Side-chain swaps in a minibinder against a helix-turn-helix regulator

The target is a helix-turn-helix transcriptional regulator from Pseudoalteromonas, possibly a single domain of it: MNINKDLLGIISTSKGAASIVKRKLDKKGINSSIAAHKIGVNPSTLSRFFNGSDLSISLAAKLSHHFGFDVETLFNLEAQKKAHAAKKLNID

The starting binder has 89 residues: SIDIEEALVLAMDEDEDEGGDDEVDELIERTLRILTDIYQALQDQLNQLQQSGGDQQDQQQIQDLIEIVQGLIQIFQYLLRKRRRRRAA

This is the structural model for those sequences.
Amino acid sequence: MNINKDLLGIISTSKGAASIVKRKLDKKGINSSIAAHKIGVNPSTLSRFFNGSDLSISLAAKLSHHFGFDVETLFNLEAQKKAHAAKKLNID
Amino acid sequence: SIDIEEALVLAMDEDEDEGGDDEVDELIERTLRILTDIYQALQDQLNQLQQSGGDQQDQQQIQDLIEIVQGLIQIFQYLLRKRRRRRAA
């Protein structure tokens, strides 16, 4: 069992939906400026999302419509990210 | 080993132009087996640390990973179920 390689991918998904969205855009060769234009958002909105801002309902809908993401999965990843962050605050 | 992020991208793709549905379903099933094995290994490590009085910070780190893995298992199970439901309809 090569657990270390698998753990790196697992940890990456704990950072929310942003890593998965970025992975698909990178695979398609689409930078964030082009993606923002295609989905009809300000480039700063998408840039902030990639840098840790919360996923809004509007952004999730546009990502689903234009790039085929499953909305429920995007928010499940966001919820897991938030739950992990909240638990670390409560320990202190 | 498996590319978890790529598996997730393929599993959630609703526009589906990347090939046969059976291949993606098999990828999801293989990913679930790997995640389940990792979950069990992490749980065994946590149990050993707890029994030996191991460092609390190490125990917390393992517990954090267990919770992440549990969440991923739930997501892949949901996506497999959704894909099978669409194909059956």

The structures and binding effects described here are all predictions, not measurements. The target's site combines hydrophobic residues (Ile10, Ile11, Ile20, Leu77), a basic patch (Arg23, Lys24, Lys27) and a loop carrying Phe69 and Asp70. The binder's first helix lies along Ile20 and the basic patch, its second meets the target's N-terminal region, and its third follows the helix from Glu72 to Lys87. Each trial makes swaps in the binder and is compared with the parent sequence, the best design so far.

The first trial assesses Val9Glu, in helix 1, and the binder is predicted to perform like the parent sequence. Valine rests against the target's Arg23 and Lys24. Glutamate gives up Arg23 but hydrogen-bonds to the Lys24 backbone and forms a salt bridge with Lys27, apparently an even trade. Val9 stays.

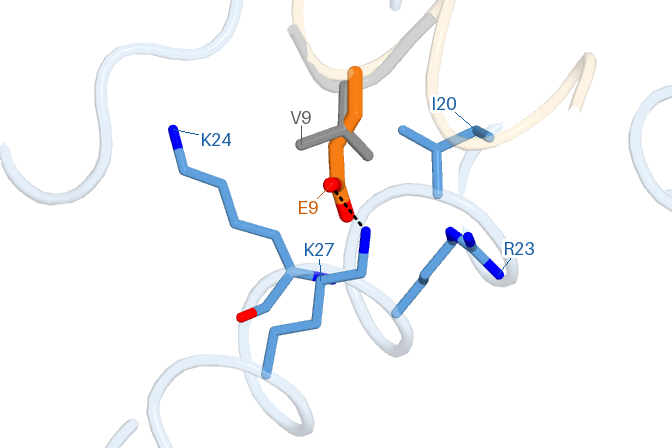
Val9Glu beside target Ile20, Arg23, Lys24 and Lys27, with the old side chain gray, the new one orange and target residues blue. The close-ups each come from a single predicted structure, whose polar contacts are dashed; the description keeps to bonds found in a majority of the models.

Modelling Asp3Glu, Ile38Trp and Ile68Asn together suggests much poorer binding. Residue 3 loses its salt bridge to target Arg23. In helix 2, tryptophan exchanges target Ile3 for Leu7, while in helix 3, asparagine only grazes a surface where isoleucine sat against Ile10, Ser14 and His84. Any of these could be costly, and none is kept.

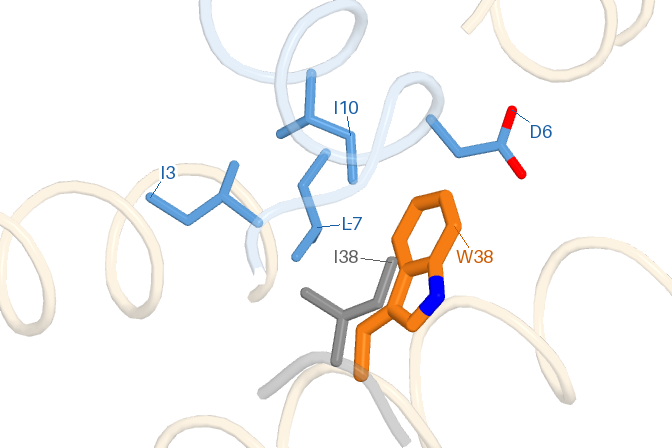
Ile38Trp with target Ile3, Asp6, Leu7 and Ile10.

The set Glu5Met, Leu8Glu, Ala41Val and Glu67Leu stands far below the parent sequence in the predictions and is dropped. No reliable bound arrangement emerges. Leu8Glu is a plausible culprit, since it puts a charge where leucine met target Ile20 and Leu77, but the salt bridges from binder Glu5 to Arg23 and Glu67 to Lys87 are also removed.

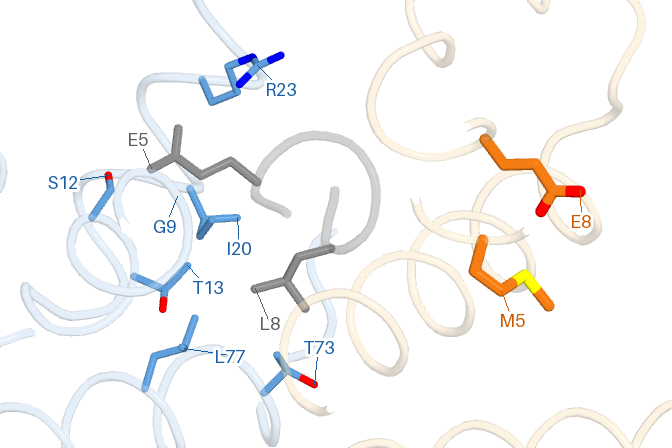
Glu5Met and Leu8Glu overlaid on the earlier pose, near target Ile20, Arg23 and Leu77.

With Glu5Ile, the binder is predicted to bind more tightly. Glutamate made hydrogen bonds to target Ser12 and Ser19 and a salt bridge to Arg23. Isoleucine instead nestles against Ser19, Ile20 and Arg23, and binder Val9 now reaches Ile20 too. Covering this partly hydrophobic surface seems worth more than the polar bonds, perhaps because burying a carboxylate means stripping away its water. This becomes the parent sequence.

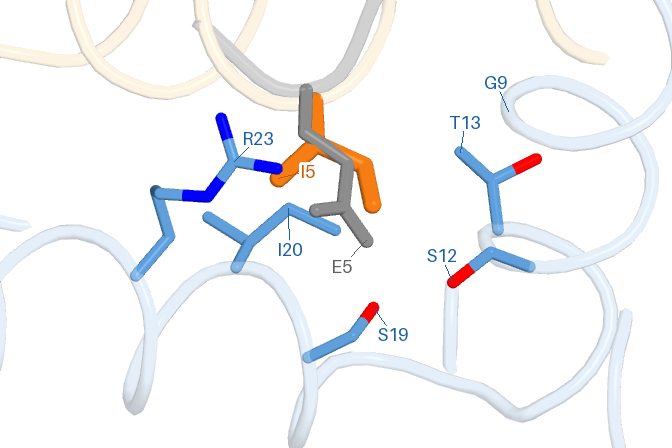
Glu5Ile with target Ser12, Ser19, Ile20 and Arg23.

Next comes Asp13Tyr, in the loop after helix 1, which is predicted to underperform the parent sequence by a wide margin. The ring touches target Lys24, Phe67 and Gly68, but the salt bridge to Lys24 is gone, and binder Ile5 leaves Ser19. The new packing appears a poor substitute for the charge pair, so Asp13 stays.

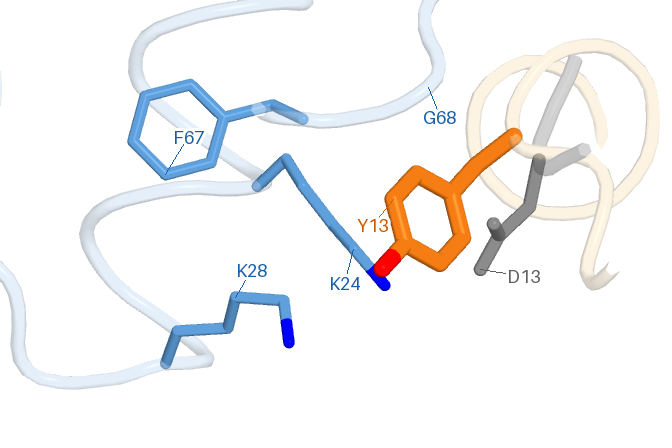
Asp13Tyr with target Lys24, Lys28, Phe67 and Gly68.

The calculation for Glu6Gln suggests essentially unchanged binding. This helix 1 glutamate pairs with target Arg23 and Lys27, whereas glutamine only brushes them. Salt bridges open to water often contribute little overall, which may be the case here. The parent sequence is retained.

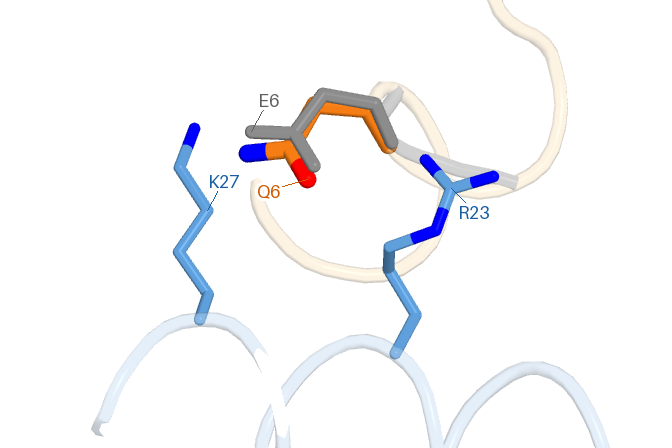
Glu6Gln with target Arg23 and Lys27.

Met12Phe, at the end of helix 1, ranks far below the parent sequence in predicted binding. Methionine fits against target Phe69, Asp70, Thr73 and Leu74. Phenylalanine keeps those neighbors and adds Ile20 and Leu77, yet binder Ile5 loses Ser19 and Val9 loses Ile20. The rigid ring may wedge the helix out of place, a reminder that extra contacts need not mean a better fit. Met12 stays.

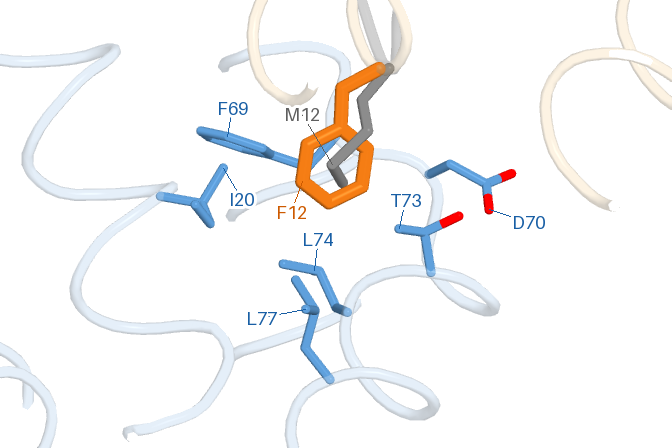
Met12Phe with target Ile20, Phe69, Asp70, Thr73, Leu74 and Leu77.

A binder carrying Asp13Ile, Tyr78Arg and Leu79Phe is expected to bind far more loosely and is discarded. The swaps remove the Asp13 charge that paired with target Lys24, replace the helix 3 tyrosine that hydrogen-bonded to Glu72, and add bulk near Asp70 and Thr73. Without a trustworthy model of the complex, their effects cannot be separated.

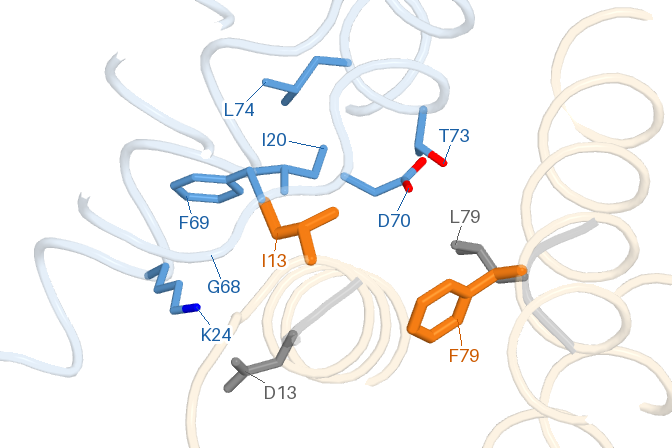
Asp13Ile and Leu79Phe overlaid on the earlier pose, near target Lys24, Asp70 and Thr73.

When Asp58Glu is assessed, its predicted performance is about that of the parent sequence. Neither side chain makes lasting contact with the target from this helix 3 position, and the charge is conserved, so little change is unsurprising. Asp58 stays.

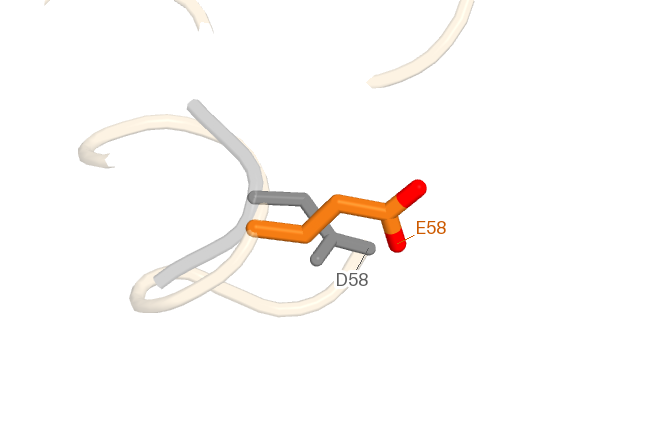
Asp58Glu, with no target residue close enough to draw.

Modelling Val9Gln, Met12Ile and Asp64Glu points to much poorer binding. Gln9 trades packing against target Ile20 for a hydrogen bond to its backbone. Ile12 gains a backbone hydrogen bond with Asp70 but no longer reaches Leu74, and Glu64 settles against His84. Binder Ile5 and Glu6 also lose packing, so helix 1 may be less well seated. The set is dropped.

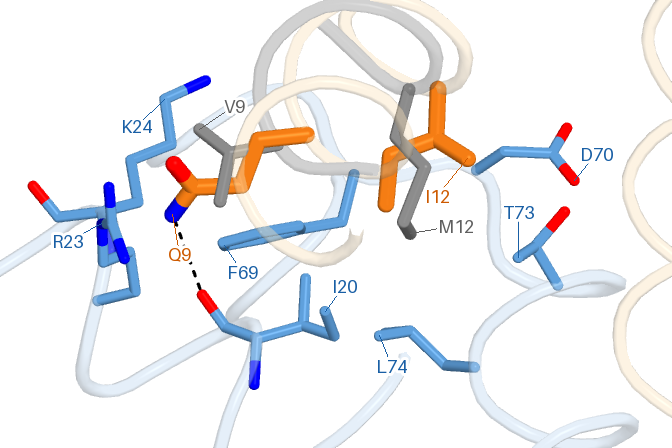
Met12Ile and Val9Gln with target Ile20, Arg23, Lys24, Asp70 and Leu74.

The set Ile2Leu, Leu8Ile, Ile38Ala and Ile75Arg falls far short of the parent sequence in the predictions and is not kept. Its placement on the target is uncertain. The swaps reshape the side chain against target Ile20, shrink the one against Ile10, and bring a charge to Asn76 and Leu77, each a possible way to spoil packing.

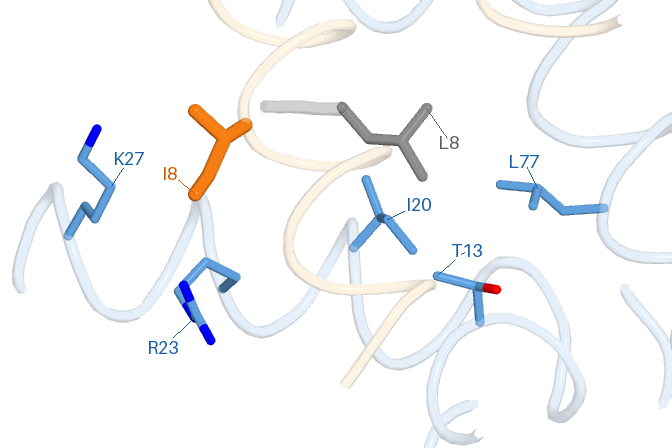
Leu8Ile overlaid on the earlier pose, near target Thr13, Ile20 and Leu77.

With Asp3Phe, Ile5Leu, Ile34Leu and Ile75Tyr, predicted binding is far looser, and no dependable complex emerges. Phenylalanine cannot keep the salt bridge to target Arg23, leucine changes the shape facing Ser19 and Ile20, and tyrosine may crowd Asn76 and Leu77. No single swap can be blamed, and all are discarded.

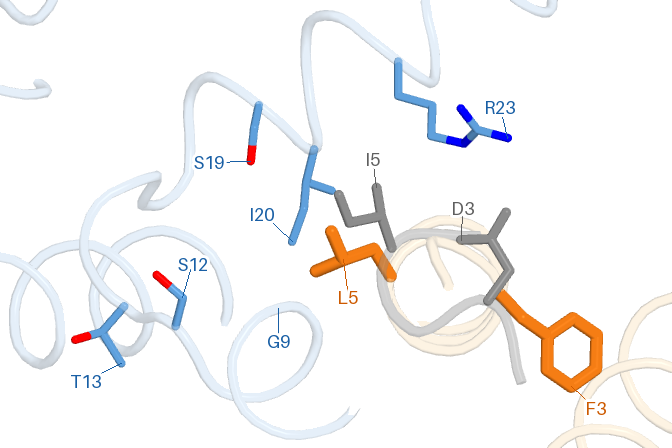
Ile5Leu and Asp3Phe near target Ser19, Ile20 and Arg23.

Ser1Arg, at the binder's N-terminus, is predicted to underperform the parent sequence. Serine skims target Lys5 and Asp6, and arginine likewise skims Asn2 and Asp6 without forming a salt bridge. Binder Ile2 loses its backbone hydrogen bond to Asp6, though these small changes do not clearly explain the decline. Ser1 stays.

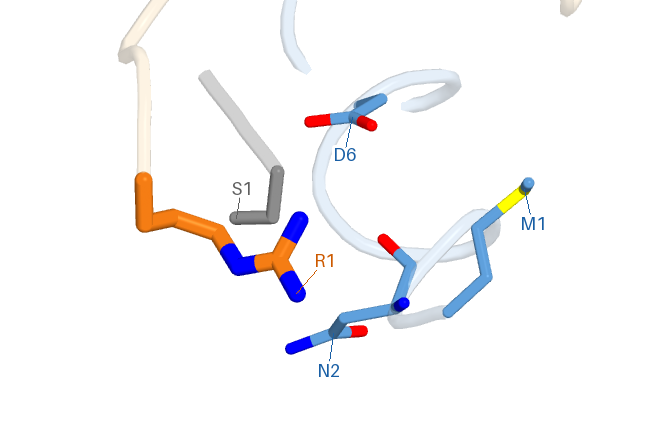
Ser1Arg, with the old binder overlaid on the new pose, beside target Met1, Asn2 and Asp6.

The calculation for Met12Gln, Leu65Trp and Ile75Met suggests better binding. Gln12 lies against target Ile20, Phe69 and Thr73 and hydrogen-bonds to the Asp70 backbone. Being unbranched near the backbone and flexible like methionine, it may fit where phenylalanine and isoleucine fit less easily. In helix 3, Trp65 keeps target Ile11 and adds Leu7, while Met75 preserves contact with Asn76 and Leu77. The gain belongs to the set, which becomes the parent sequence.

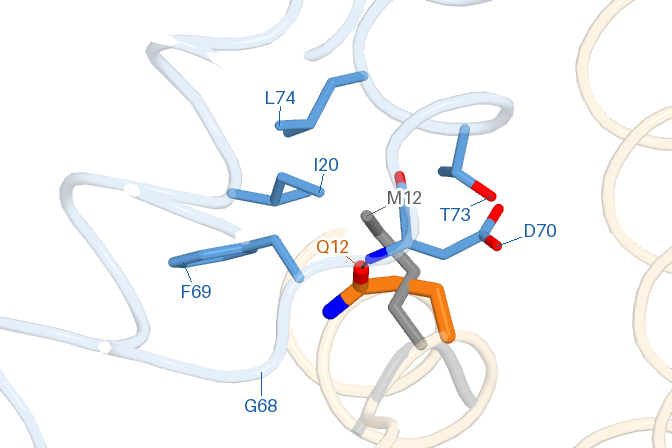
Met12Gln with target Ile20, Phe69, Asp70, Thr73 and Leu74.

Ile5Phe, Ile38Tyr, Leu72Tyr and Leu79Tyr together stand far below the parent sequence in predicted binding and are dropped. Aromatic rings replace aliphatic side chains facing target Ile20, Ile10, Thr13 and Asp70. Crowding is a reasonable guess, but there is no reliable structure to check it against.

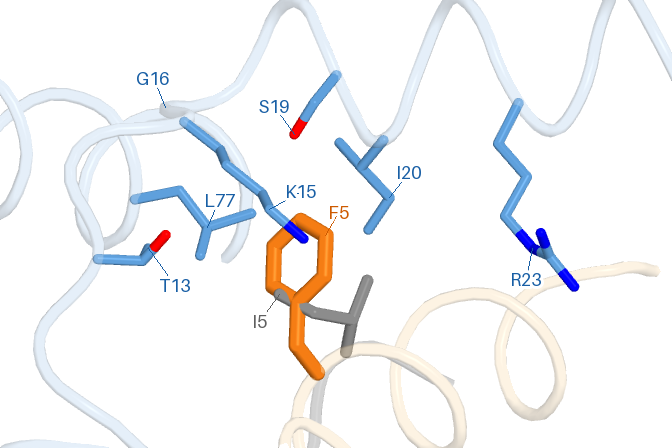
Ile5Phe with target Thr13, Ser19, Ile20 and Arg23.

With Ala7Val, Ala41Gln, Gln61Asp and Asp64Phe, the binder is expected to bind more tightly. Phe64 lies across target Ala83, His84 and Lys87, where aspartate only grazed His84. Asp61 makes a new salt bridge to Lys87, Gln41 rests against target Ile3, and Val7 has no lasting target contact. The binder also shifts, bringing Trp65 to target Leu8 and taking Gln12 away from Ile20 and Phe69. Better coverage of the target's C-terminal helix may help, although no swap is tested alone. All are kept.

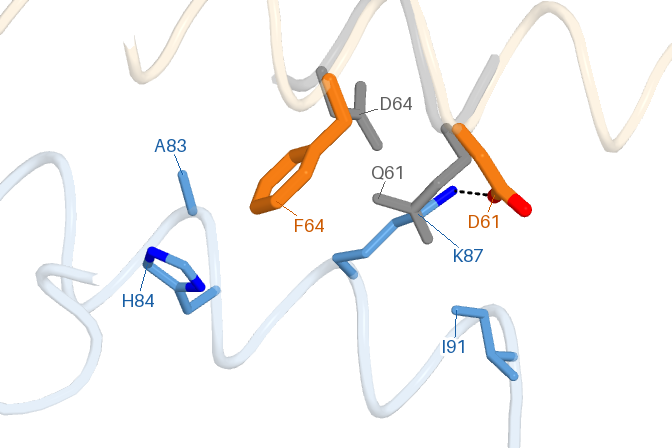
Asp64Phe and Gln61Asp, with the old binder overlaid on the new pose, beside target Ala83, His84 and Lys87.

That design is the best overall, with a confidently modelled interface and far better predicted binding than the start: SIDIIEVLVLAQDEDEDEGGDDEVDELIERTLRILTDIYQQLQDQLNQLQQSGGDQQDQQDIQFWIEIVQGLIQMFQYLLRKRRRRRAA

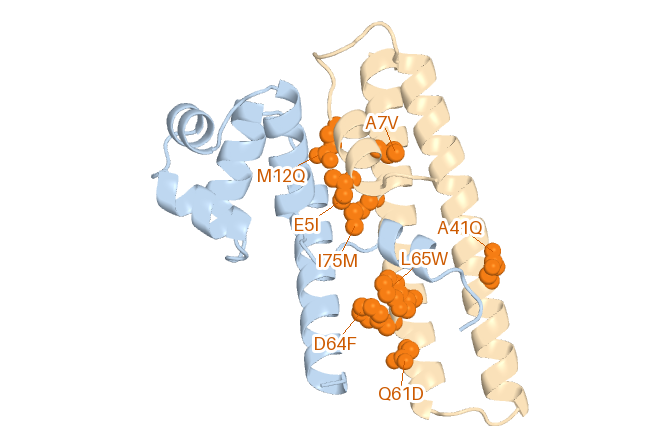
The final complex, with the target pale blue, the binder pale orange and side chains that differ from the start as orange spheres.

For this target, the predictions favor aliphatic side chains around its Ile20, supplied by binder Leu8, Val9 and Ile5, the only swap that improves the design on its own. Position 12 seems to suit a slender, flexible residue, methionine or glutamine, beside target Asp70 and Thr73. Along helix 3, the favored design places Ile68, Leu72 and Met75 against the target, with aromatics at 64 and 65 near His84. Binder Asp3, Asp61 and Lys82 complement target Arg23, Lys87 and Asp70, while the charge at position 6 appears dispensable.

The predictions argue against phenylalanine at 12, tyrosine in place of Asp13 and arginine at 1. Charges at 8 or 75 and rings at 5, 38, 72, 75 or 79 also deserve caution, though that evidence comes only from combined swaps.